# Nanobody variants against bacterial ribosomal protein uL18

Target, large ribosomal subunit protein uL18: MATARDRKRKKIRAKISGTSTRPRLSVFKSNTAIYAQLIDDEKASTLVSASGSDAGKVGQEIAKKAIAKKINKIVFDRGGYIYTGKILALAEGARKAGLKF

Starting nanobody and first baseline (numbered sequentially, not by an antibody scheme): QVQLQESGGGLVQAGGSLRLSCAASERTSGGVILGWFRQAPGREREFLAQIQWSSGKTYYAESVKDRTTISRDNAKNTVYLEMNNLNADDTGIYFCAALVLSSGPYSSFELYWGQGTQVTVSS

Co-folded model of the target and the binder:
Amino acid sequence: MATARDRKRKKIRAKISGTSTRPRLSVFKSNTAIYAQLIDDEKASTLVSASGSDAGKVGQEIAKKAIAKKINKIVFDRGGYIYTGKILALAEGARKAGLKF
Amino acid sequence: QVQLQESGGGLVQAGGSLRLSCAASERTSGGVILGWFRQAPGREREFLAQIQWSSGKTYYAESVKDRTTISRDNAKNTVYLEMNNLNADDTGIYFCAALVLSSGPYSSFELYWGQGTQVTVSS
């Protein structure tokens, strides 16, 4: 059985659907790094990703990569994903670098 | 729409403590993350601490975790930042921030900021 976080993550994705023009920001934390992805749920594909140890820098990097691909709007995941790592720092970094959410 | 109001800033002696408050106008239900940043003169804004409103789960910046506490008061719809053993490097503008669930056509989180409150540490 998946962990409680994994089950909650699946439920949130079912309620929020990322698209190619407004992809879903998904965040995951491991022991050593924080990982961010922008996901097009309609095509089941990852459009851009970033990772690192500093959440603010990861937010900035994911935003810069998105903008380079003409993606400037996102849906930020609800609930389960936002309780992973220093999500406020990541969100601030992404917003500062130009993502709209 | 959330309005954040910080208070508790001012002049503090080195070695002393600060206690800041951030009153949120609404949206204290689940799915809200509140926290604190600061900006020292000539520096970029720095994450300090966050708290998940519904569970009380906290995260702290490594540089301040040993002397910093974030907490909440459900009845007052308020989050607090306490920091002990202050020094001159703690001088700056302290900002409250919130990730709040949007009520628009898509369920997403929105990032809100307070106006900030000045903290000045004197020797």

All structures and binding outcomes here are computed predictions, and none comes from an experiment.

## Asparagine in place of Phe109

This CDR3 swap is predicted to weaken binding sharply. The baseline's phenylalanine lies against target residues Phe76, Asp77, Arg78 and Ile82, while the mutant has no reliable bound structure. A polar amide is probably a poor cover for this partly hydrophobic surface.

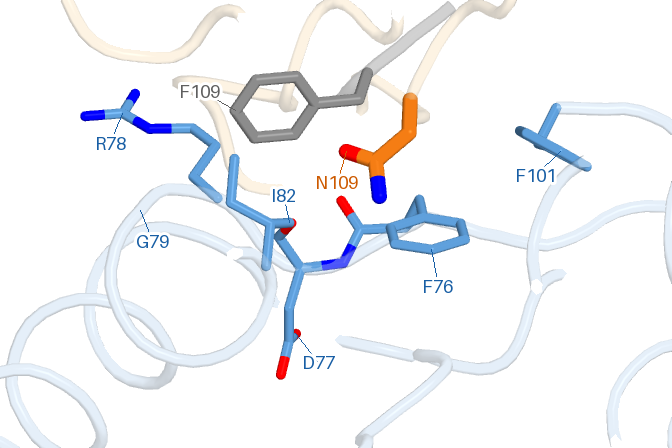
Asparagine (orange) in place of Phe109 (gray), overlaid on the baseline pose, with target residues including Phe76, Arg78 and Ile82 in blue. Each close-up shows one of several predicted models, with close polar atoms joined by dashes; the text follows the consensus of the predictions, so the two can differ.

## Aspartate in place of Ser108

The mutant ranks about level with the baseline, which stays. In CDR3, serine rests on the target's Val75, whereas aspartate only grazes its Phe76. Binder Ser107 also leaves target Ile16, and binder Leu111 loses a backbone hydrogen bond to target Arg95, which suggests that these contacts are dispensable.

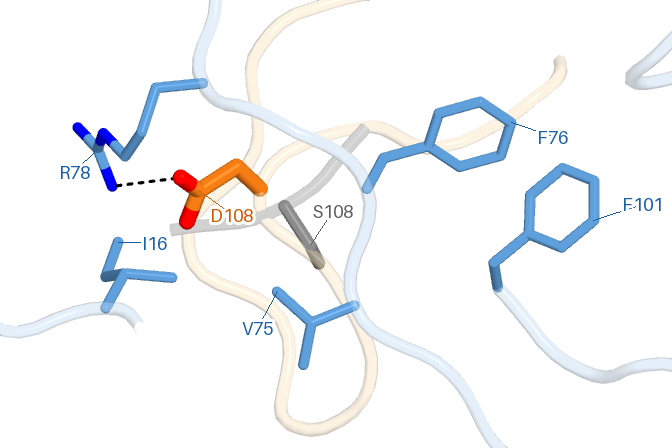
Aspartate in place of Ser108, with target Ile16, Val75 and Phe76.

## Aspartate in place of Gln52, tyrosine in place of Leu111

The modelled interaction gets much weaker. In the baseline, Gln52 of CDR2 contacts the target's Tyr83, and Leu111 of CDR3 meets Ala91 and Arg95 on a target helix. The mutant cannot be placed with confidence, and either the new charge or the larger ring could be responsible.

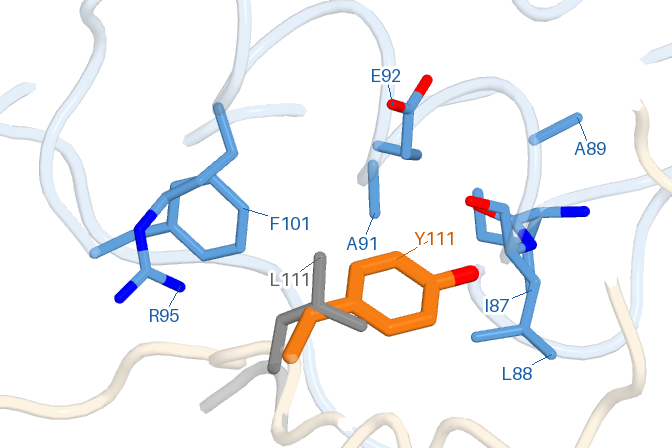
Tyrosine in place of Leu111, overlaid on the baseline pose, near target Ala91 and Arg95.

## Leucine in place of Ile33, arginine in place of Gly35, methionine in place of Phe109

Together these swaps rank far worse, and the binding pose becomes uncertain. The baseline's Ile33 in CDR1 covers target Ile82, Tyr83, Ile87 and Leu88, with Gly35 just brushing Leu88. Arginine may be too large and charged for that space, but the changes at 33 and 109 also alter hydrophobic packing.

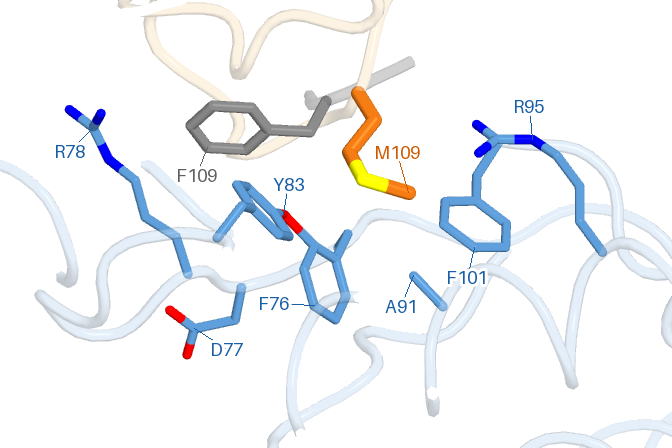
Methionine in place of Phe109, with target Phe76, Asp77 and Arg78.

## Lysine in place of Ile33, valine in place of Gln52

Predicted binding weakens greatly, and no dependable pose emerges. Lysine would bring a charge to the hydrophobic patch around target Ile87 and Leu88, while the shorter valine may not reach target Tyr83 as glutamine does. Their effects cannot be separated.

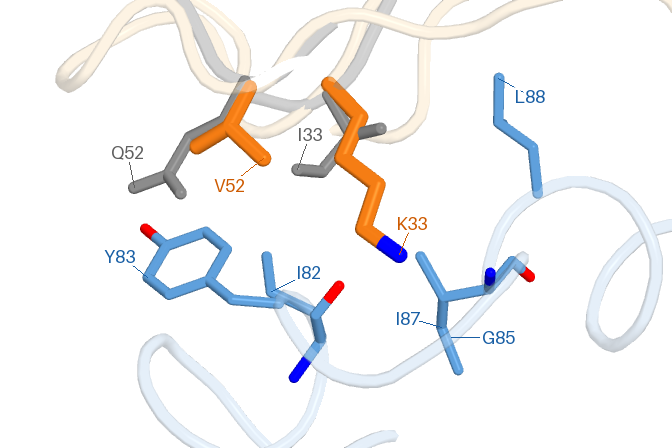
Lysine in place of Ile33 and valine in place of Gln52, overlaid on the baseline pose, near target Tyr83, Ile87 and Leu88.

## Tryptophan in place of Tyr59, valine in place of Leu99

This mutant ranks far below the baseline and has no trustworthy pose. Tyr59 in CDR2 lies on target Gly85 and Lys86 and hydrogen-bonds to the Gly85 backbone. Leu99 in CDR3 meets target Ile87, Leu88 and Ala91. Tryptophan lacks the hydroxyl and valine has less reach, so either could loosen the fit.

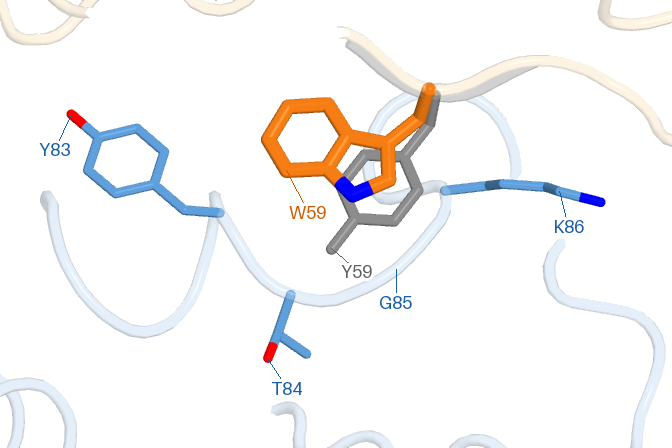
Tryptophan in place of Tyr59, overlaid on the baseline pose, beside target Gly85 and Lys86.

## Tyrosine in place of Ile33, histidine in place of Gln50, tryptophan in place of Tyr59

The combination is predicted to weaken binding severely, leaving the complex ill-defined. The baseline's Gln50 in CDR2 hydrogen-bonds to the target backbone at Gly85, Ile87 and Leu88. A rigid histidine may be unable to reproduce that arrangement, though the larger rings at 33 and 59 could also crowd the site.

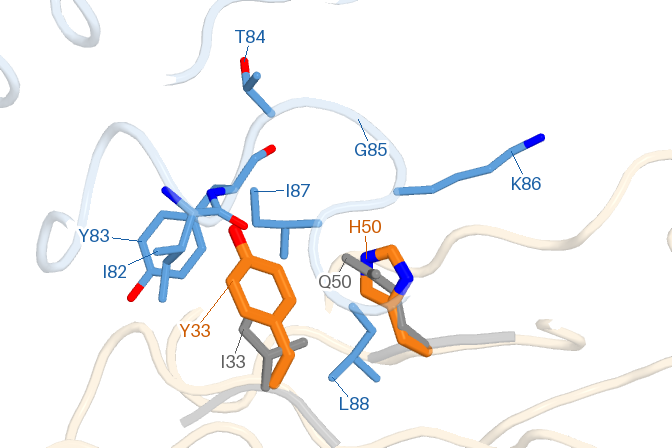
Histidine in place of Gln50 and tyrosine in place of Ile33, overlaid on the baseline pose, along target Ile82 to Leu88.

## Isoleucine in place of Gly35, asparagine in place of Ala97

The modelled interaction becomes far weaker, with no settled pose. Gly35 in CDR1 and Ala97 in CDR3 are both small residues next to the target's Leu88. Enlarging them plausibly takes up the room that this leucine needs, although neither swap is tested alone.

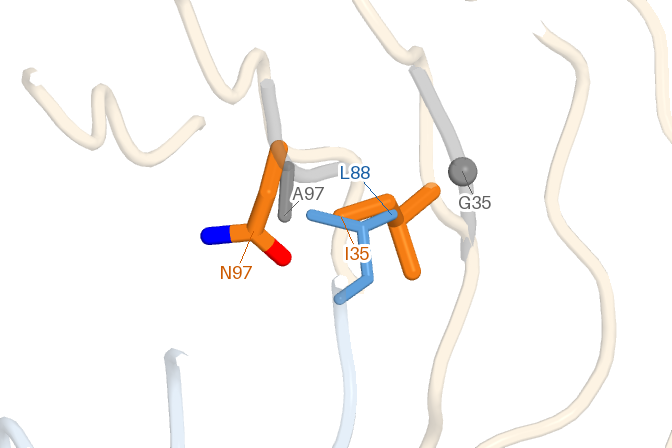
Isoleucine in place of Gly35 and asparagine in place of Ala97, overlaid on the baseline pose, beside target Leu88.

## Serine in place of Leu99

On its own, this swap ranks far worse and yields no reliable complex. Leucine sits against the nonpolar side chains of target Ile87, Leu88 and Ala91. A short, polar serine probably leaves that part of the helix poorly covered.

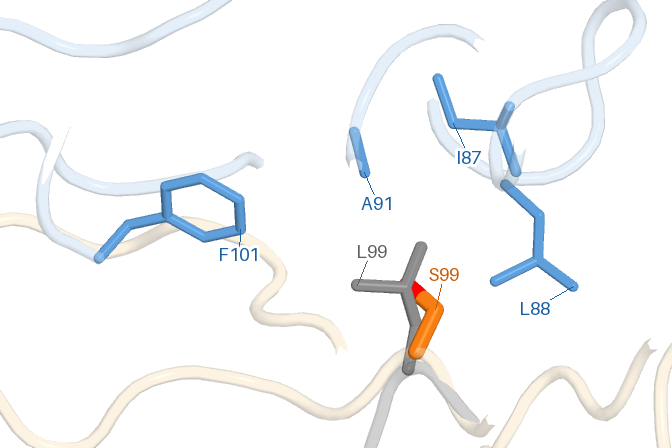
Serine in place of Leu99, overlaid on the baseline pose, near target Ile87, Leu88 and Ala91.

## Proline in place of Phe109

The modelled interaction gets stronger, and the mutant becomes the baseline. Proline keeps the contact with target Phe76 and adds target Phe101, giving up Asp77, Arg78 and Ile82. Binder Leu101 now reaches target Phe76, and Ser108 trades its contact with target Val75 for a hydrogen bond to Arg22. Binder Leu99 leaves target Leu88, and Ser107 leaves Ile16.

Unlike asparagine, proline is nonpolar, and it also restricts the backbone. It may therefore hold CDR3 in a shape that suits the target's phenylalanines.

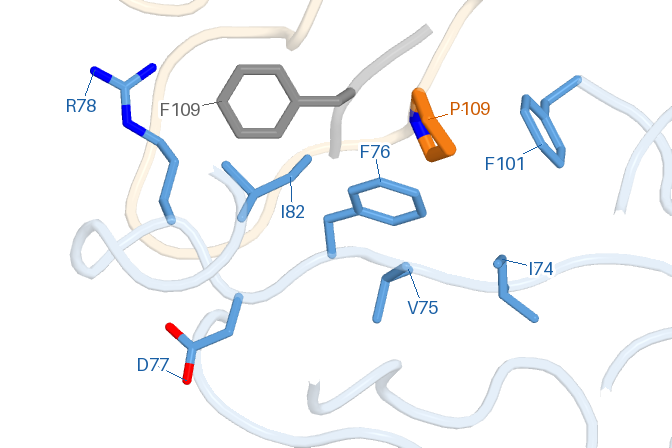
Proline in place of Phe109, with target Phe76, Arg78, Ile82 and Phe101.

## Phenylalanine in place of Tyr59, tyrosine in place of Leu99, alanine in place of Ser102

Against the Pro109 baseline, this mutant ranks far worse and cannot be positioned reliably. Phenylalanine removes the hydroxyl available to bond with target Gly85, and tyrosine may overfill the space Leu99 occupies among target Phe76, Ile87 and Ala91. Ser102 in CDR3 only skims target Arg78, making it a less obvious cause.

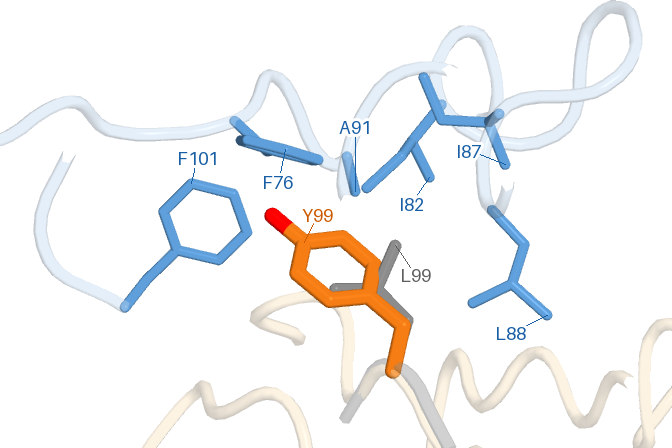
Tyrosine in place of Leu99, overlaid on the baseline pose, among target Phe76, Ile87 and Ala91.

## Phenylalanine in place of Leu101, proline in place of Tyr106

These CDR3 swaps are predicted to strengthen binding, and both join the baseline. Binder residue 101 keeps its contact with target Phe76 and shifts from Ile82 to Gly79 and Gly80, whose exposed backbone could suit a flat ring. Position 106 stays marginal, brushing target Arg22 instead of Val75. Proline might still help by stiffening the loop, so neither swap can take sole credit.

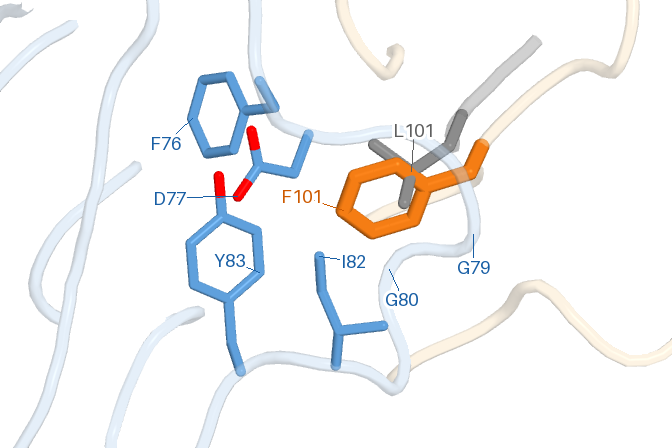
Phenylalanine in place of binder Leu101, with target Phe76, Gly79 and Gly80.

## Tyrosine in place of Leu111

Tested alone, this swap makes the modelled interaction much weaker. Leucine rests on target Arg95 in the current baseline, but the mutant has no credible pose. Tyrosine's extra length and polar tip may be hard to accommodate against the helix.

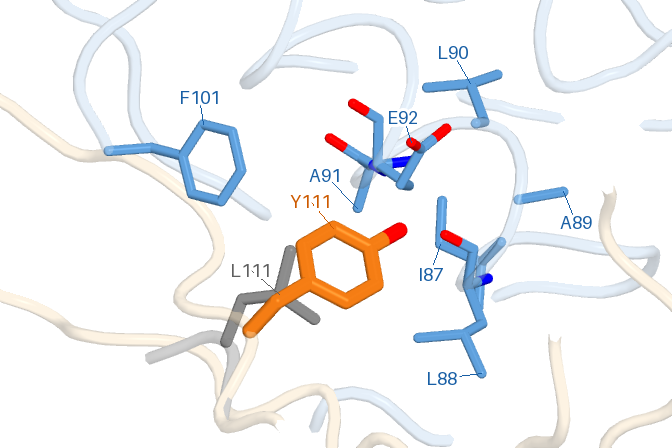
Tyrosine in place of Leu111, overlaid on the baseline pose, near target Leu88, Ala91 and Glu92.

## Isoleucine in place of Ala97, tyrosine in place of Ser107

The mutant ranks worse. Isoleucine touches target Leu88, as alanine does. Where Ser107 in CDR3 only grazes target Ile16 and Phe76, tyrosine lies on Phe76, Arg78 and Gly79 and forms a backbone-to-backbone hydrogen bond with Phe76. Binder Leu99 also gains target Phe76 and Phe101.

However, framework Arg45 comes close to the target's Arg95. Repulsion between them, or crowding at 97, may outweigh the added contacts.

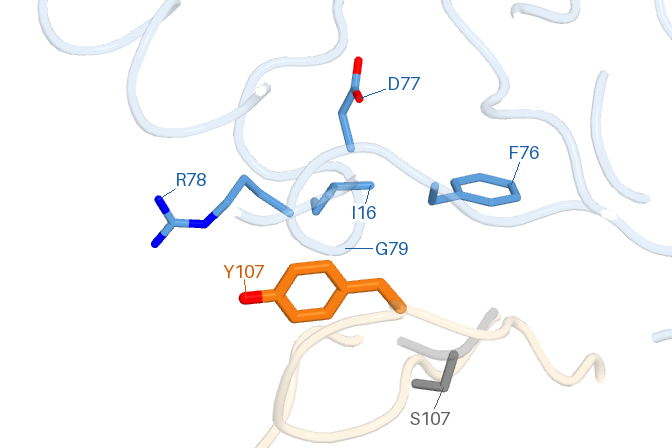
Tyrosine in place of Ser107, with target Phe76, Arg78 and Gly79.

## Serine in place of Gly30, arginine in place of Lys57, phenylalanine in place of Leu111

Predicted binding is essentially unchanged, so the baseline stands. Phenylalanine extends the contact at 111 from target Arg95 to Leu88, Ala91, Glu92 and Phe101. Position 30 in CDR1 brushes target Gly79 instead of Tyr81, and position 57 in CDR2, previously clear of the target, just reaches Thr84. The wider packing brings no net gain here, but it suggests that tyrosine's problem at 111 is its hydroxyl.

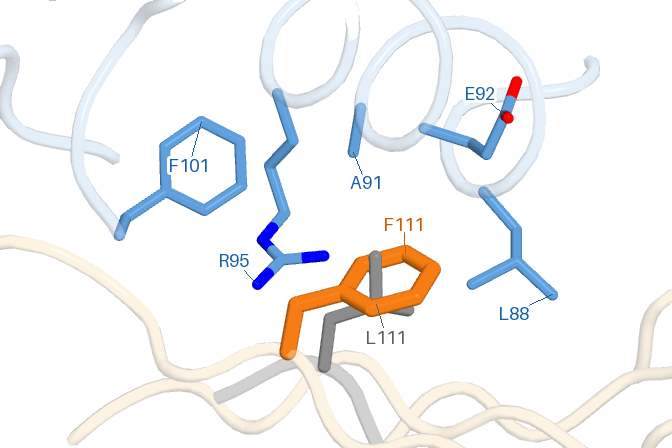
Phenylalanine in place of Leu111, with target Leu88, Ala91, Glu92, Arg95 and Phe101.

## Tyrosine in place of Ser54

This CDR2 swap is predicted to weaken binding. Neither side chain makes lasting contact with the target. Elsewhere, binder Gln52 gains a hydrogen bond to the backbone of target Tyr83, while Leu99 and Leu111 reach target Phe76 and Phe101, respectively. These contacts do not explain the decline.

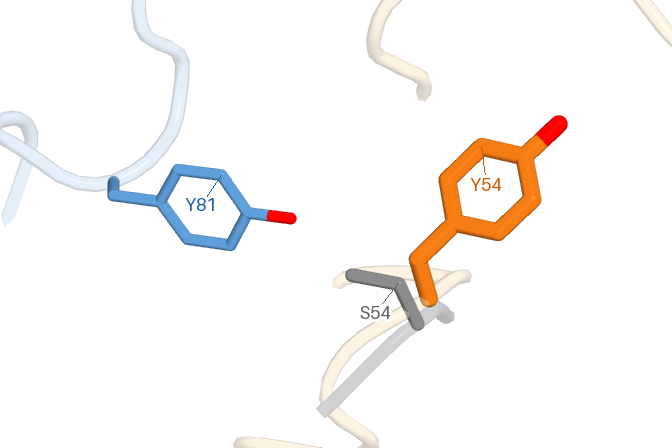
Tyrosine in place of Ser54, with target Tyr81.

## Histidine in place of Ser54, arginine in place of Pro109

The pair ranks far worse, with no well-defined complex. Arginine puts a long, charged side chain where proline meets target Phe76 and Phe101, and it frees the backbone. That is a plausible cause, but histidine may contribute too, since position 54 can matter without touching the target.

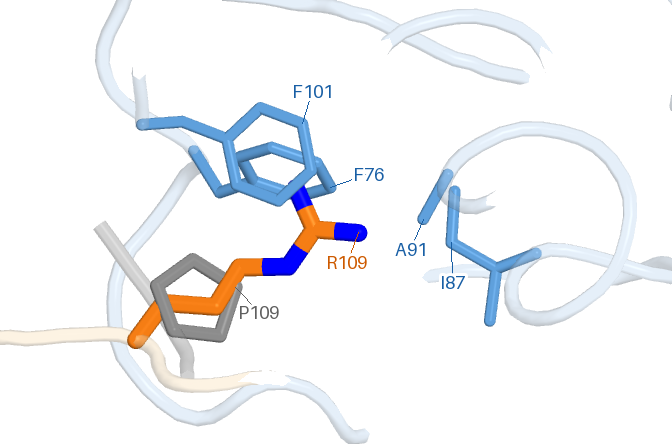
Arginine in place of Pro109, overlaid on the baseline pose, near target Phe76 and Phe101.

## Threonine in place of Val32, arginine in place of Pro105, phenylalanine in place of Leu111

The modelled interaction gets stronger, and all three swaps are kept. Phe111 spreads across target Leu88, Ala91, Glu92 and Arg95, where leucine meets only the arginine. Binder Leu99 gains target Phe101 as Pro109 loses it, and Ala97 leaves target Leu88.

Positions 32 in CDR1 and 105 in CDR3 have no stable target contact before or after. Because the earlier Phe111 mutant only matches its baseline, they may help indirectly, and the gain belongs to the combination.

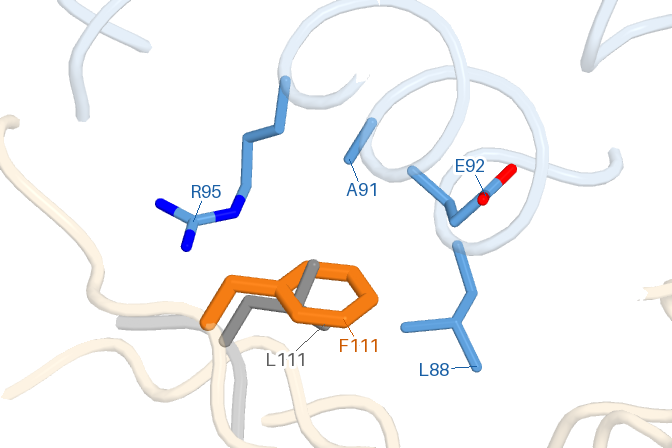
Phenylalanine in place of Leu111, with target Leu88, Ala91, Glu92 and Arg95.

## The final design

The last mutant is the best overall, ranking far better than the starting nanobody and with a confidently predicted interface. It carries Thr32, Phe101, Arg105, Pro106, Pro109 and Phe111.

Final sequence: QVQLQESGGGLVQAGGSLRLSCAASERTSGGTILGWFRQAPGREREFLAQIQWSSGKTYYAESVKDRTTISRDNAKNTVYLEMNNLNADDTGIYFCAALVFSSGRPSSPEFYWGQGTQVTVSS

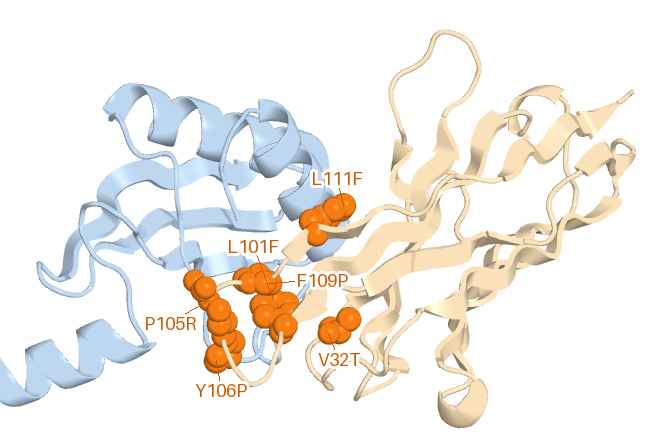
The final complex, with the target in pale blue, the binder in pale orange and the changed side chains as orange spheres.

## What uL18 wants from a binder

The predictions favor nonpolar cover for the target helix bearing Ile87, Leu88 and Ala91. Binder Ile33, Leu99 and Phe111 supply it, alongside framework Phe37 and Phe47. Further along the helix, binder Trp113 rests on Glu92 and Glu44 forms a salt bridge with Lys96.

Around target Gly85 to Leu88, the favored partners hydrogen-bond to the backbone, as binder Gln50 and Tyr59 do. The backbone of binder Tyr60 also bonds to target Lys86.

At the target's Phe76 loop, the predictions favor a compact proline at binder position 109 and, together with Pro106, a flat ring at 101. Small polar residues complete this side: Ser107 bonds to the Phe76 backbone and Ser108 to target Arg22.

The clearest swaps to avoid are asparagine at 109, serine at 99, tyrosine at 111 and, less severely, tyrosine at 54. Enlarging Gly35 or Ala97, or replacing Ile33, Gln50, Gln52 or Tyr59, also looks unfavorable, though that evidence comes only from combined swaps. Extra contacts alone do not ensure stronger predicted binding.